# Fitting a minibinder to a dinitrogenase cofactor biosynthesis domain

The surface this binder covers is made mostly of loops, with aromatic rings, a proline and an arginine among its landmarks. It belongs to a dinitrogenase iron-molybdenum cofactor biosynthesis domain-containing protein from a Deltaproteobacteria bacterium. All structures and all gains or losses in binding described here come from computation, and none has been checked by measurement.

Target sequence: MVGKMSETVVAIPEFNGIVAPRLDCASKIIIAHLQNGQIKDKQELNLNNVNPYQLIGILTEKGVQKVICYHLCRRDWYSLRANGIEVMARISGNVEEILKNLAAGKLSTSNAIPFWRKGTDGICRGKGRSRRGRRGRRWEQD

Starting minibinder, 69 residues: MRRVLRRVLRIVRRVLRSGESPYKRYHFYENDDGNYVAYYISEEGTVYIFIFLNGRVRKYVISVKEILQ

Predicted starting complex, target first:
Amino acid sequence: MVGKMSETVVAIPEFNGIVAPRLDCASKIIIAHLQNGQIKDKQELNLNNVNPYQLIGILTEKGVQKVICYHLCRRDWYSLRANGIEVMARISGNVEEILKNLAAGKLSTSNAIPFWRKGTDGICRGKGRSRRGRRGRRWEQD
Amino acid sequence: MRRVLRRVLRIVRRVLRSGESPYKRYHFYENDDGNYVAYYISEEGTVYIFIFLNGRVRKYVISVKEILQ
């Protein structure tokens, strides 16, 4: 008989087995139930015709505690946190591997907040004041 | 769209030939208007490319072998 252990419910925006680059580009989310170091259950949530607010309600109804993602826009980050959902950001790679590592307590996460400030000095080609702005602008300014 | 995709493919080819491991991480580039490009190269040799432009996302899945030919 297994003693009742707390279950961790996580959601990951996914494409072809990997973490999608941002939640707003995903067409589906994997919702996984992790317990006793194992993946106990996984389900797919199709996001076609689901607006951001409907998504938050669905995640809350399903008991999601954490969203694992690479990047988020500011609206999604604040919406998740306002609803008590933790964000684990700057995570990439194979979703199955990530879930296994999380279940085993082996997932190392960045403390970086996937947070953008609109209209800040990091947006244009500034001299070394903004590493993010320099990285984010190069592909479009050519 | 073809211009953006061609530029991304050129960057991916350069990265693949650079001698440093480009695998299992995103290469993510975003501008001020929220448009972005991202690519991810799997260990199995699959390249995923995401182009988000003017509210519309396009996704491409291409093998490393195809890119390097």
């Amino acid at each position: 008989m297994v003693g009742k252990m707390s279950e961790t419910v996580v959601a990951i925006p996914e494409f072809n087995g990997i973490v999608a680059p941002r939640l707003d580009c995903a067409s589906k989310i994997i919702i996984a139930h992790l317990q006793n170091g194992q993946i106990k259950d996984k389900q797919e949530l199709n996001l076609n015709n689901v607006n951001p607010y409907q998504l938050i309600g669905i995640l809350t109804e399903k008991g999601v505690q954490k969203v694992i993602c690479y990047h988020l826009c500011r609206r999604d980050w604040y919406s998740l946190r306002a609803n008590g959902i933790e964000v684990m950001a700057r995570i990439s790679g194979n979703v199955e591997e990530i879930l296994k590592n999380l279940a085993a307590g082996k997932l190392s996460t960045s403390n970086a907040i996937p947070f953008w400030r609109k209209g800040t000095d990091g947006i244009c080609r500034g001299k070394g004041r903004s590493r993010r702005g320099r990285r984010g602008r190069r592909w479009e300014q050519d | 769209m073809r211009r953006v995709l061609r530029r991304v493919l050129r960057i991916v080819r350069r990265v693949l030939r650079s001698g440093e491991s480009p695998y299992k991480r995103y290469h993510f580039y975003e501008n001020d208007d929220g448009n972005y490009v991202a690519y991810y190269i799997s260990e199995e040799g699959t390249v995923y490319i995401f182009i988000f432009l003017n509210g519309r996302v396009r996704k491409y899945v291409i093998s490393v072998k195809e890119i390097l030919q």

The binder lays four strands against the target. Its Y48 and F50 meet the target's F15, its Y26 and F28 rest on the target's P21 and Y70, and its E30 forms a salt bridge with the target's R22. Each round makes swaps in the parent, the best design so far, and is judged against it.

## The sheet and its loops

What does V37T/Y48Q, in strands 2 and 3, do to the starting design? Predicted binding is far weaker, and no reliable pose emerges. The binder's V37 has no lasting target contact, while Y48 covers the target's F15, N16 and I18. Glutamine offers that largely nonpolar patch no ring, a plausible cause, though either swap could contribute.

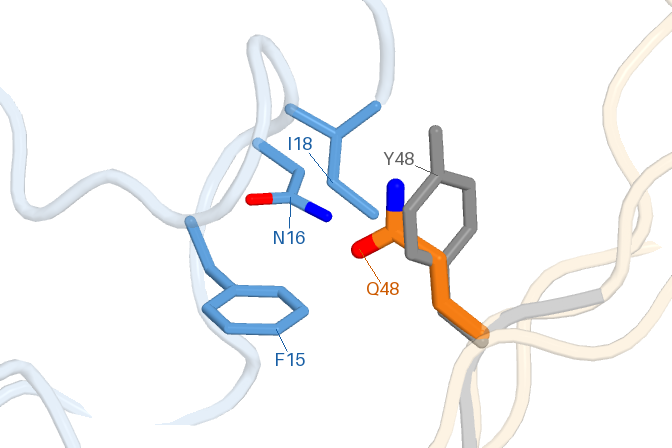
Y48Q on the parent's pose beside target F15, N16 and I18, with the old side chain gray, the new one orange and target residues blue. In every panel, a dashed line is a polar contact in that particular model; the text follows the consensus of the predictions, so the two can differ.

How do two loop swaps, R25I/D32L, fare? They are predicted to be severely damaging, leaving the binder's placement uncertain. In the parent, R25 only grazes the target's S92, and D32 its I123. Both swaps trade a charge for a hydrophobic group, but such faint contacts do not explain the loss.

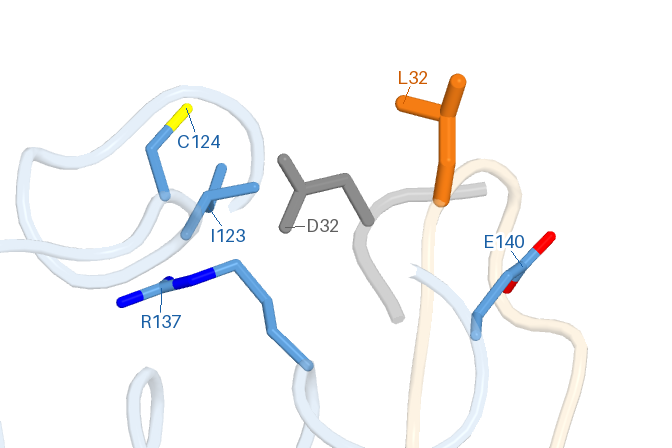
D32L on the parent's pose, with target I123, C124, R137 and E140.

What about N35R alone, in strand 2? Predicted binding is weaker. Neither side chain holds a steady contact with the target, yet the binder shifts and its E30 loses the salt bridge to target R22. The effect appears to be indirect.

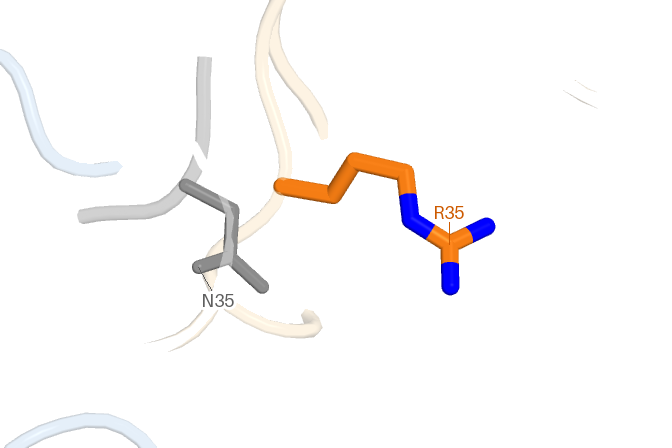
N35R, with the parent laid onto the new pose and no target residue near enough to draw.

Does D32Q/Y40R, in a loop and strand 2, suit this surface? The pair is predicted to be highly damaging, with no dependable pose. Binder D32 is marginal to the interface, whereas Y40 lies against the target's I18 and G93. A charged arginine may fit poorly there, although the swaps cannot be separated.

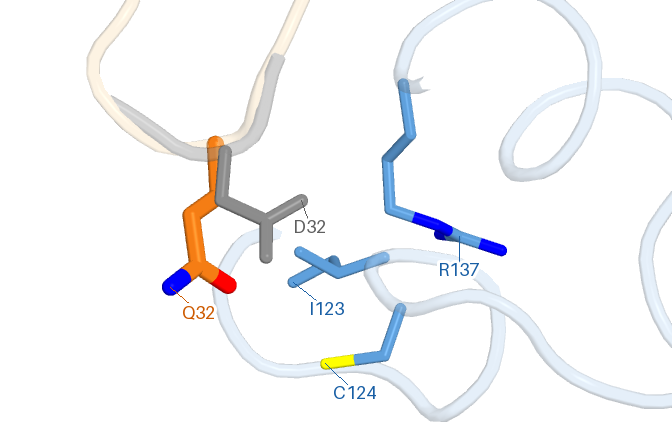
D32Q on the parent's pose, near target I123, C124 and R137.

What follows from the loop swaps Y26R/D33E? Predicted binding is much weaker, and the model cannot place the binder with confidence. Binder Y26 hydrogen-bonds to the backbone of target V19 and nestles among A20, P21, Y70 and S92; D33 has no regular contact. Bringing charge into that snug site is the likelier problem.

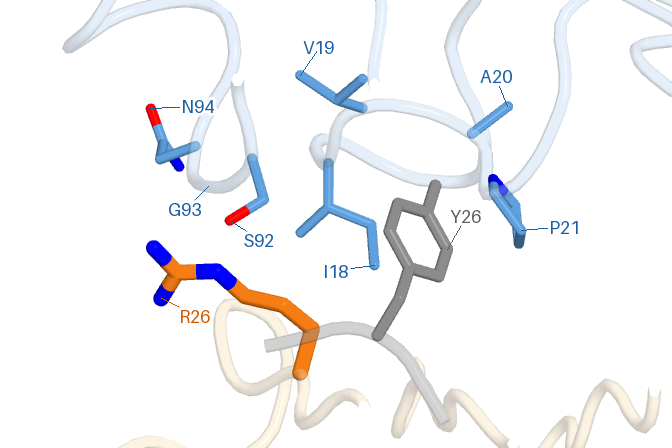
Y26R among target V19, A20, P21 and S92.

Can methionines stand in for rings in F28M/F50M, on strands 1 and 3? This is predicted to be very damaging, and no trustworthy pose remains. Binder F28 contacts the target's P21, Y70 and H71, and F50 its F15 and P21. Methionine is hydrophobic too, so the loss may reflect a need for flat, rigid surfaces at one or both positions.

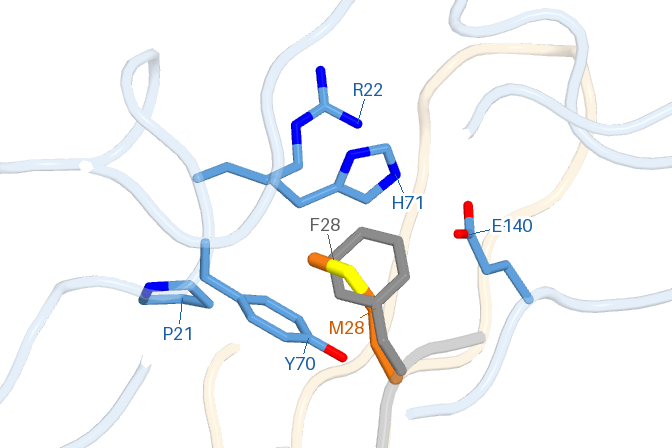
F28M beside target P21, R22, Y70 and H71.

## Strands 1 and 4

What happens when E30K reverses a charge in strand 1? Predicted binding is weaker. The salt bridge to target R22 goes, and in a shifted pose the lysine hydrogen-bonds to the backbone of target K118 and meets E140 and D142. The binder's F28 and Y29 also pick up contacts near the target's C-terminus, but these apparently cannot replace the original charge pair.

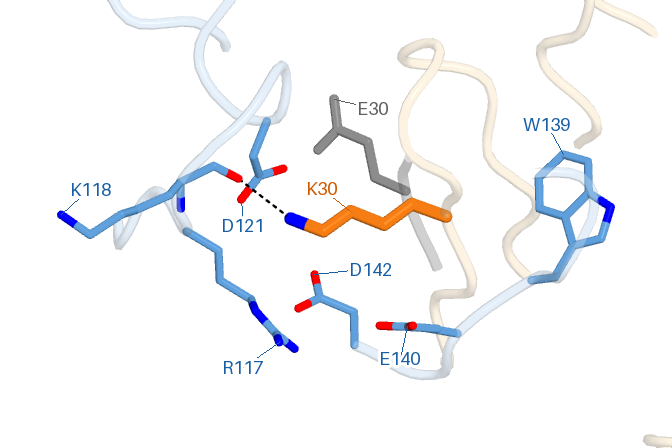
E30K, with the parent laid onto the new pose, near target K118, E140 and D142.

And V57I/I62G, both in strand 4? The pair is predicted to be advantageous and becomes the parent. Isoleucine touches the target's C25 less than valine does, and position 62 has no steady contact before or after. The binder resettles: Y36 and F52 reach target C25, and F52 also meets R125, while F28 and A38 leave target P21 and K59 loses its hydrogen bond to the C25 backbone. The new seating may explain the gain, which belongs to neither swap individually.

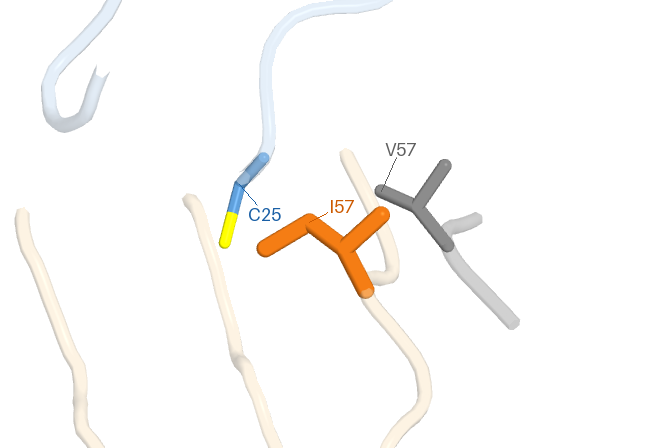
V57I next to target C25.

## Strands 2 and 3 and the nearby loop

How does the new parent take N35H/Y48R? Predicted binding is far weaker, without a credible pose. Binder N35 now rests on the target's W139, and Y48 on its F15 and I18. Both sites are altered, so the blame cannot be assigned from this round.

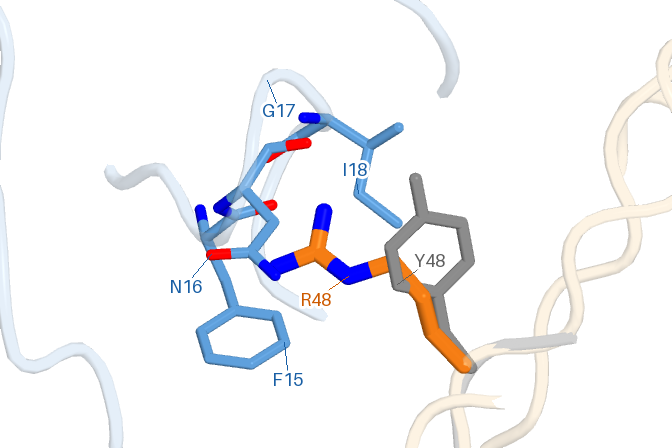
Y48R on the parent's pose, with target F15, N16 and I18.

Is R25Q/F50L, in a loop and strand 3, any different? It is predicted to be strongly damaging. Binder position 25 still only brushes the target, and leucine keeps the phenylalanine's partners, target F15 and P21. Elsewhere, binder F28 trades target R22 and H71 for P21, and E30 switches its salt bridge from R22 to R125. Leucine may support the pose less well than a ring, though R25Q could share the blame.

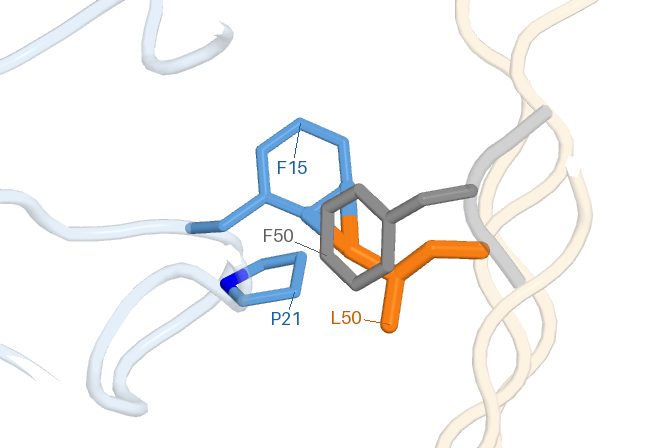
F50L against target F15 and P21.

What comes of N35G/A38K in strand 2? Predicted binding is much weaker, and the pose is unresolved. Glycine removes the side chain that meets target W139 and tends to loosen strands. Lysine puts a long, charged group where binder A38 just reaches target P21, close to R22. Either could be responsible.

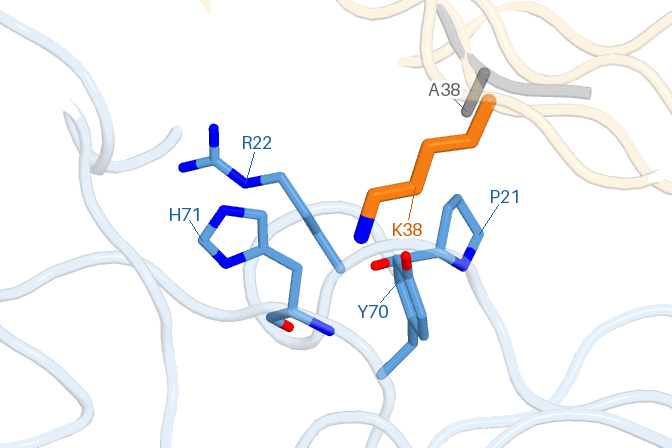
A38K on the parent's pose, near target P21, R22, Y70 and H71.

What does Y48R do by itself? Even alone it is predicted to be severely damaging. The arginine still lies on target F15 and I18 and adds a hydrogen bond to the N16 backbone. However, the binder shifts, its E30 loses the bridge to target R22, and its R2 and R56 approach the like-charged target R134 and R129. Together with the glutamine variant, this suggests that the tyrosine ring helps set the whole pose.

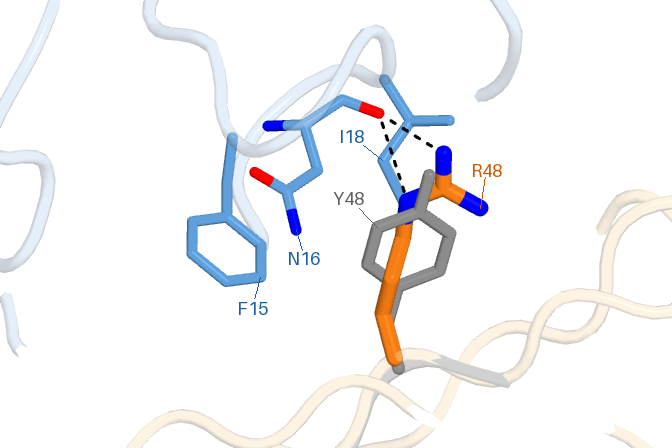
Y48R, with the parent laid onto the new pose, beside target F15, N16 and I18.

## Around the target's P21 and R22

Does the loop accept Y26M? The swap is predicted to be advantageous and is carried forward. Methionine gives up the hydrogen bond to target V19 but keeps packing on P21 and Y70, and its backbone hydrogen-bonds to S92. The binder's F28, Y36 and A38 all gain packing on target P21, so a slimmer, flexible side chain may let the sheet settle closer.

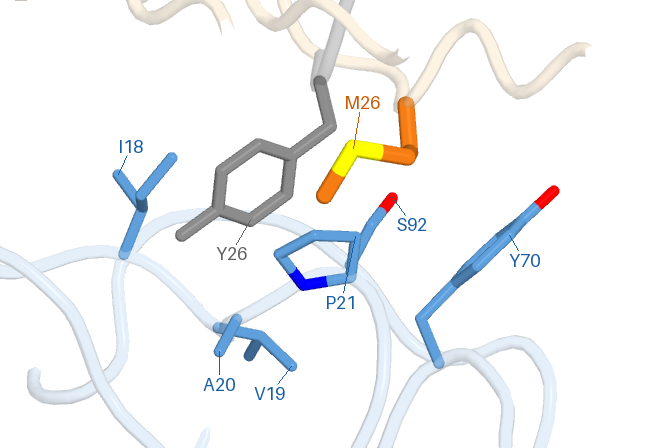
Y26M among target V19, P21, Y70 and S92.

Where does E30L/G62N, in strands 1 and 4, lead? Predicted binding is far weaker, with no convincing placement. Leucine cannot form the salt bridge that binder E30 makes with target R22, while G62 merely skims target W139. The missing charge is the more probable cause, in keeping with E30K, but it is not isolated here.

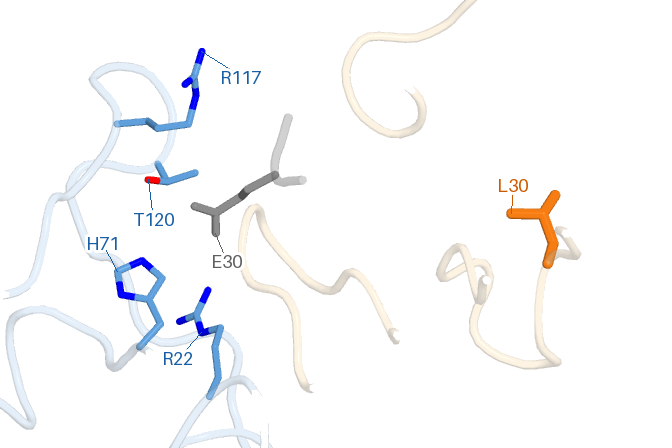
E30L on the parent's pose, with target R22, H71, R117 and T120.

What if the loop receives M26R? This is predicted to be highly damaging, and the pose becomes unreliable. The methionine sits on target P21 and Y70. Arginine is also long and flexible, so its charged tip is the likely obstacle, which would account for the earlier Y26R variant too.

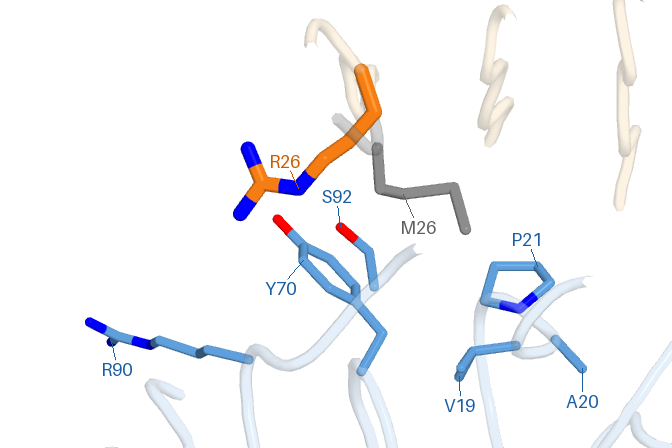
M26R on the parent's pose, near target P21, Y70, R90 and S92.

How does F28Y/R58E, in strands 1 and 4, compare? Predicted binding is stronger, and this becomes the parent. Tyrosine keeps a ring on target R22, Y70 and H71 and adds a hydrogen bond to R22, though it leaves P21. At binder position 58, a like-charge encounter with target R137 turns into a salt bridge. Binder E30 also gains hydrogen bonds to target T120 and D121, and G55 pairs backbones with R129. Both swaps make chemical sense, but their shares are unknown.

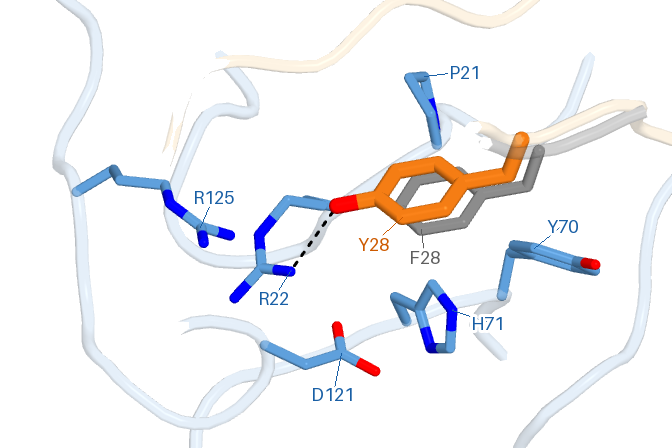
F28Y with target P21, R22, Y70 and H71.

## Along the target's arginine-rich tail

What is the effect of L5N/G55A, in helix 1 and a loop? The pair is predicted to be very damaging. Binder position 5 loses its packing on target W139, and position 55 its backbone hydrogen bond with R129. The pose moves, separating binder E30 from target R22, T120 and D121. Asparagine may be too polar for its site, or the turn may need glycine's freedom.

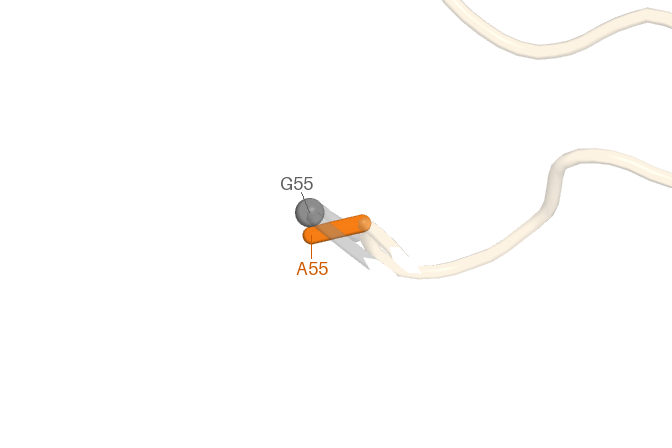
G55A, with no target residue close enough to draw.

How does F52K/Y60F, in strands 3 and 4, turn out? It is predicted to be tolerated, with binding about the same, so the parent stays. Lysine gives up packing on target C25 and R125 for a salt bridge with D24, but comes near the positive R22. Phenylalanine keeps the tyrosine's contacts with target R137 and W139. As the pose shifts, binder Y36 gains a hydrogen bond to target D24 and E30 loses those to T120 and D121, so gains and losses may cancel.

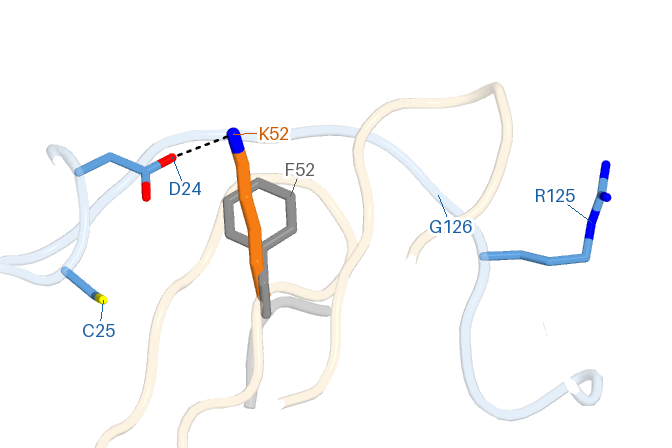
F52K near target D24, C25, R125 and G126.

## What this target wants from a binder

The best design carries Y26M, F28Y, V57I, R58E and I62G. Its predicted binding is far stronger than the start's, and its interface is modelled with confidence.

Final sequence: MRRVLRRVLRIVRRVLRSGESPYKRMHYYENDDGNYVAYYISEEGTVYIFIFLNGRIEKYVGSVKEILQ

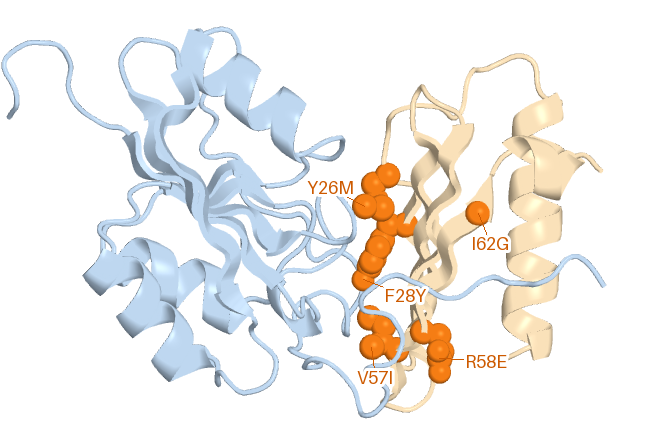
The final complex, with the target pale blue, the binder pale orange and the side chains that differ from the start as orange spheres.

The predictions favor aromatic rings over the target's F15, I18 and P21, supplied by binder Y40, Y48 and F50; the evidence is most direct for Y48. Beside target P21 and Y70, they favor an uncharged side chain at binder position 26, with methionine ahead of tyrosine, and a ring at 28 that can also hydrogen-bond to target R22.

The target's arginines appear to suit acidic partners: binder E30 for R22 and R125, and E58 for R137. The best design also keeps hydrophobic residues such as L5 against target W139, a small A38 and a glycine at 55, although these are tested only in paired swaps. Positions 52 and 60 look more permissive.

The predictions argue against arginine at binder positions 26, 35 and 48, against replacing E30, and against judging a swap by its new contacts alone. A hydrogen bond gained locally can accompany a shift that breaks a salt bridge elsewhere.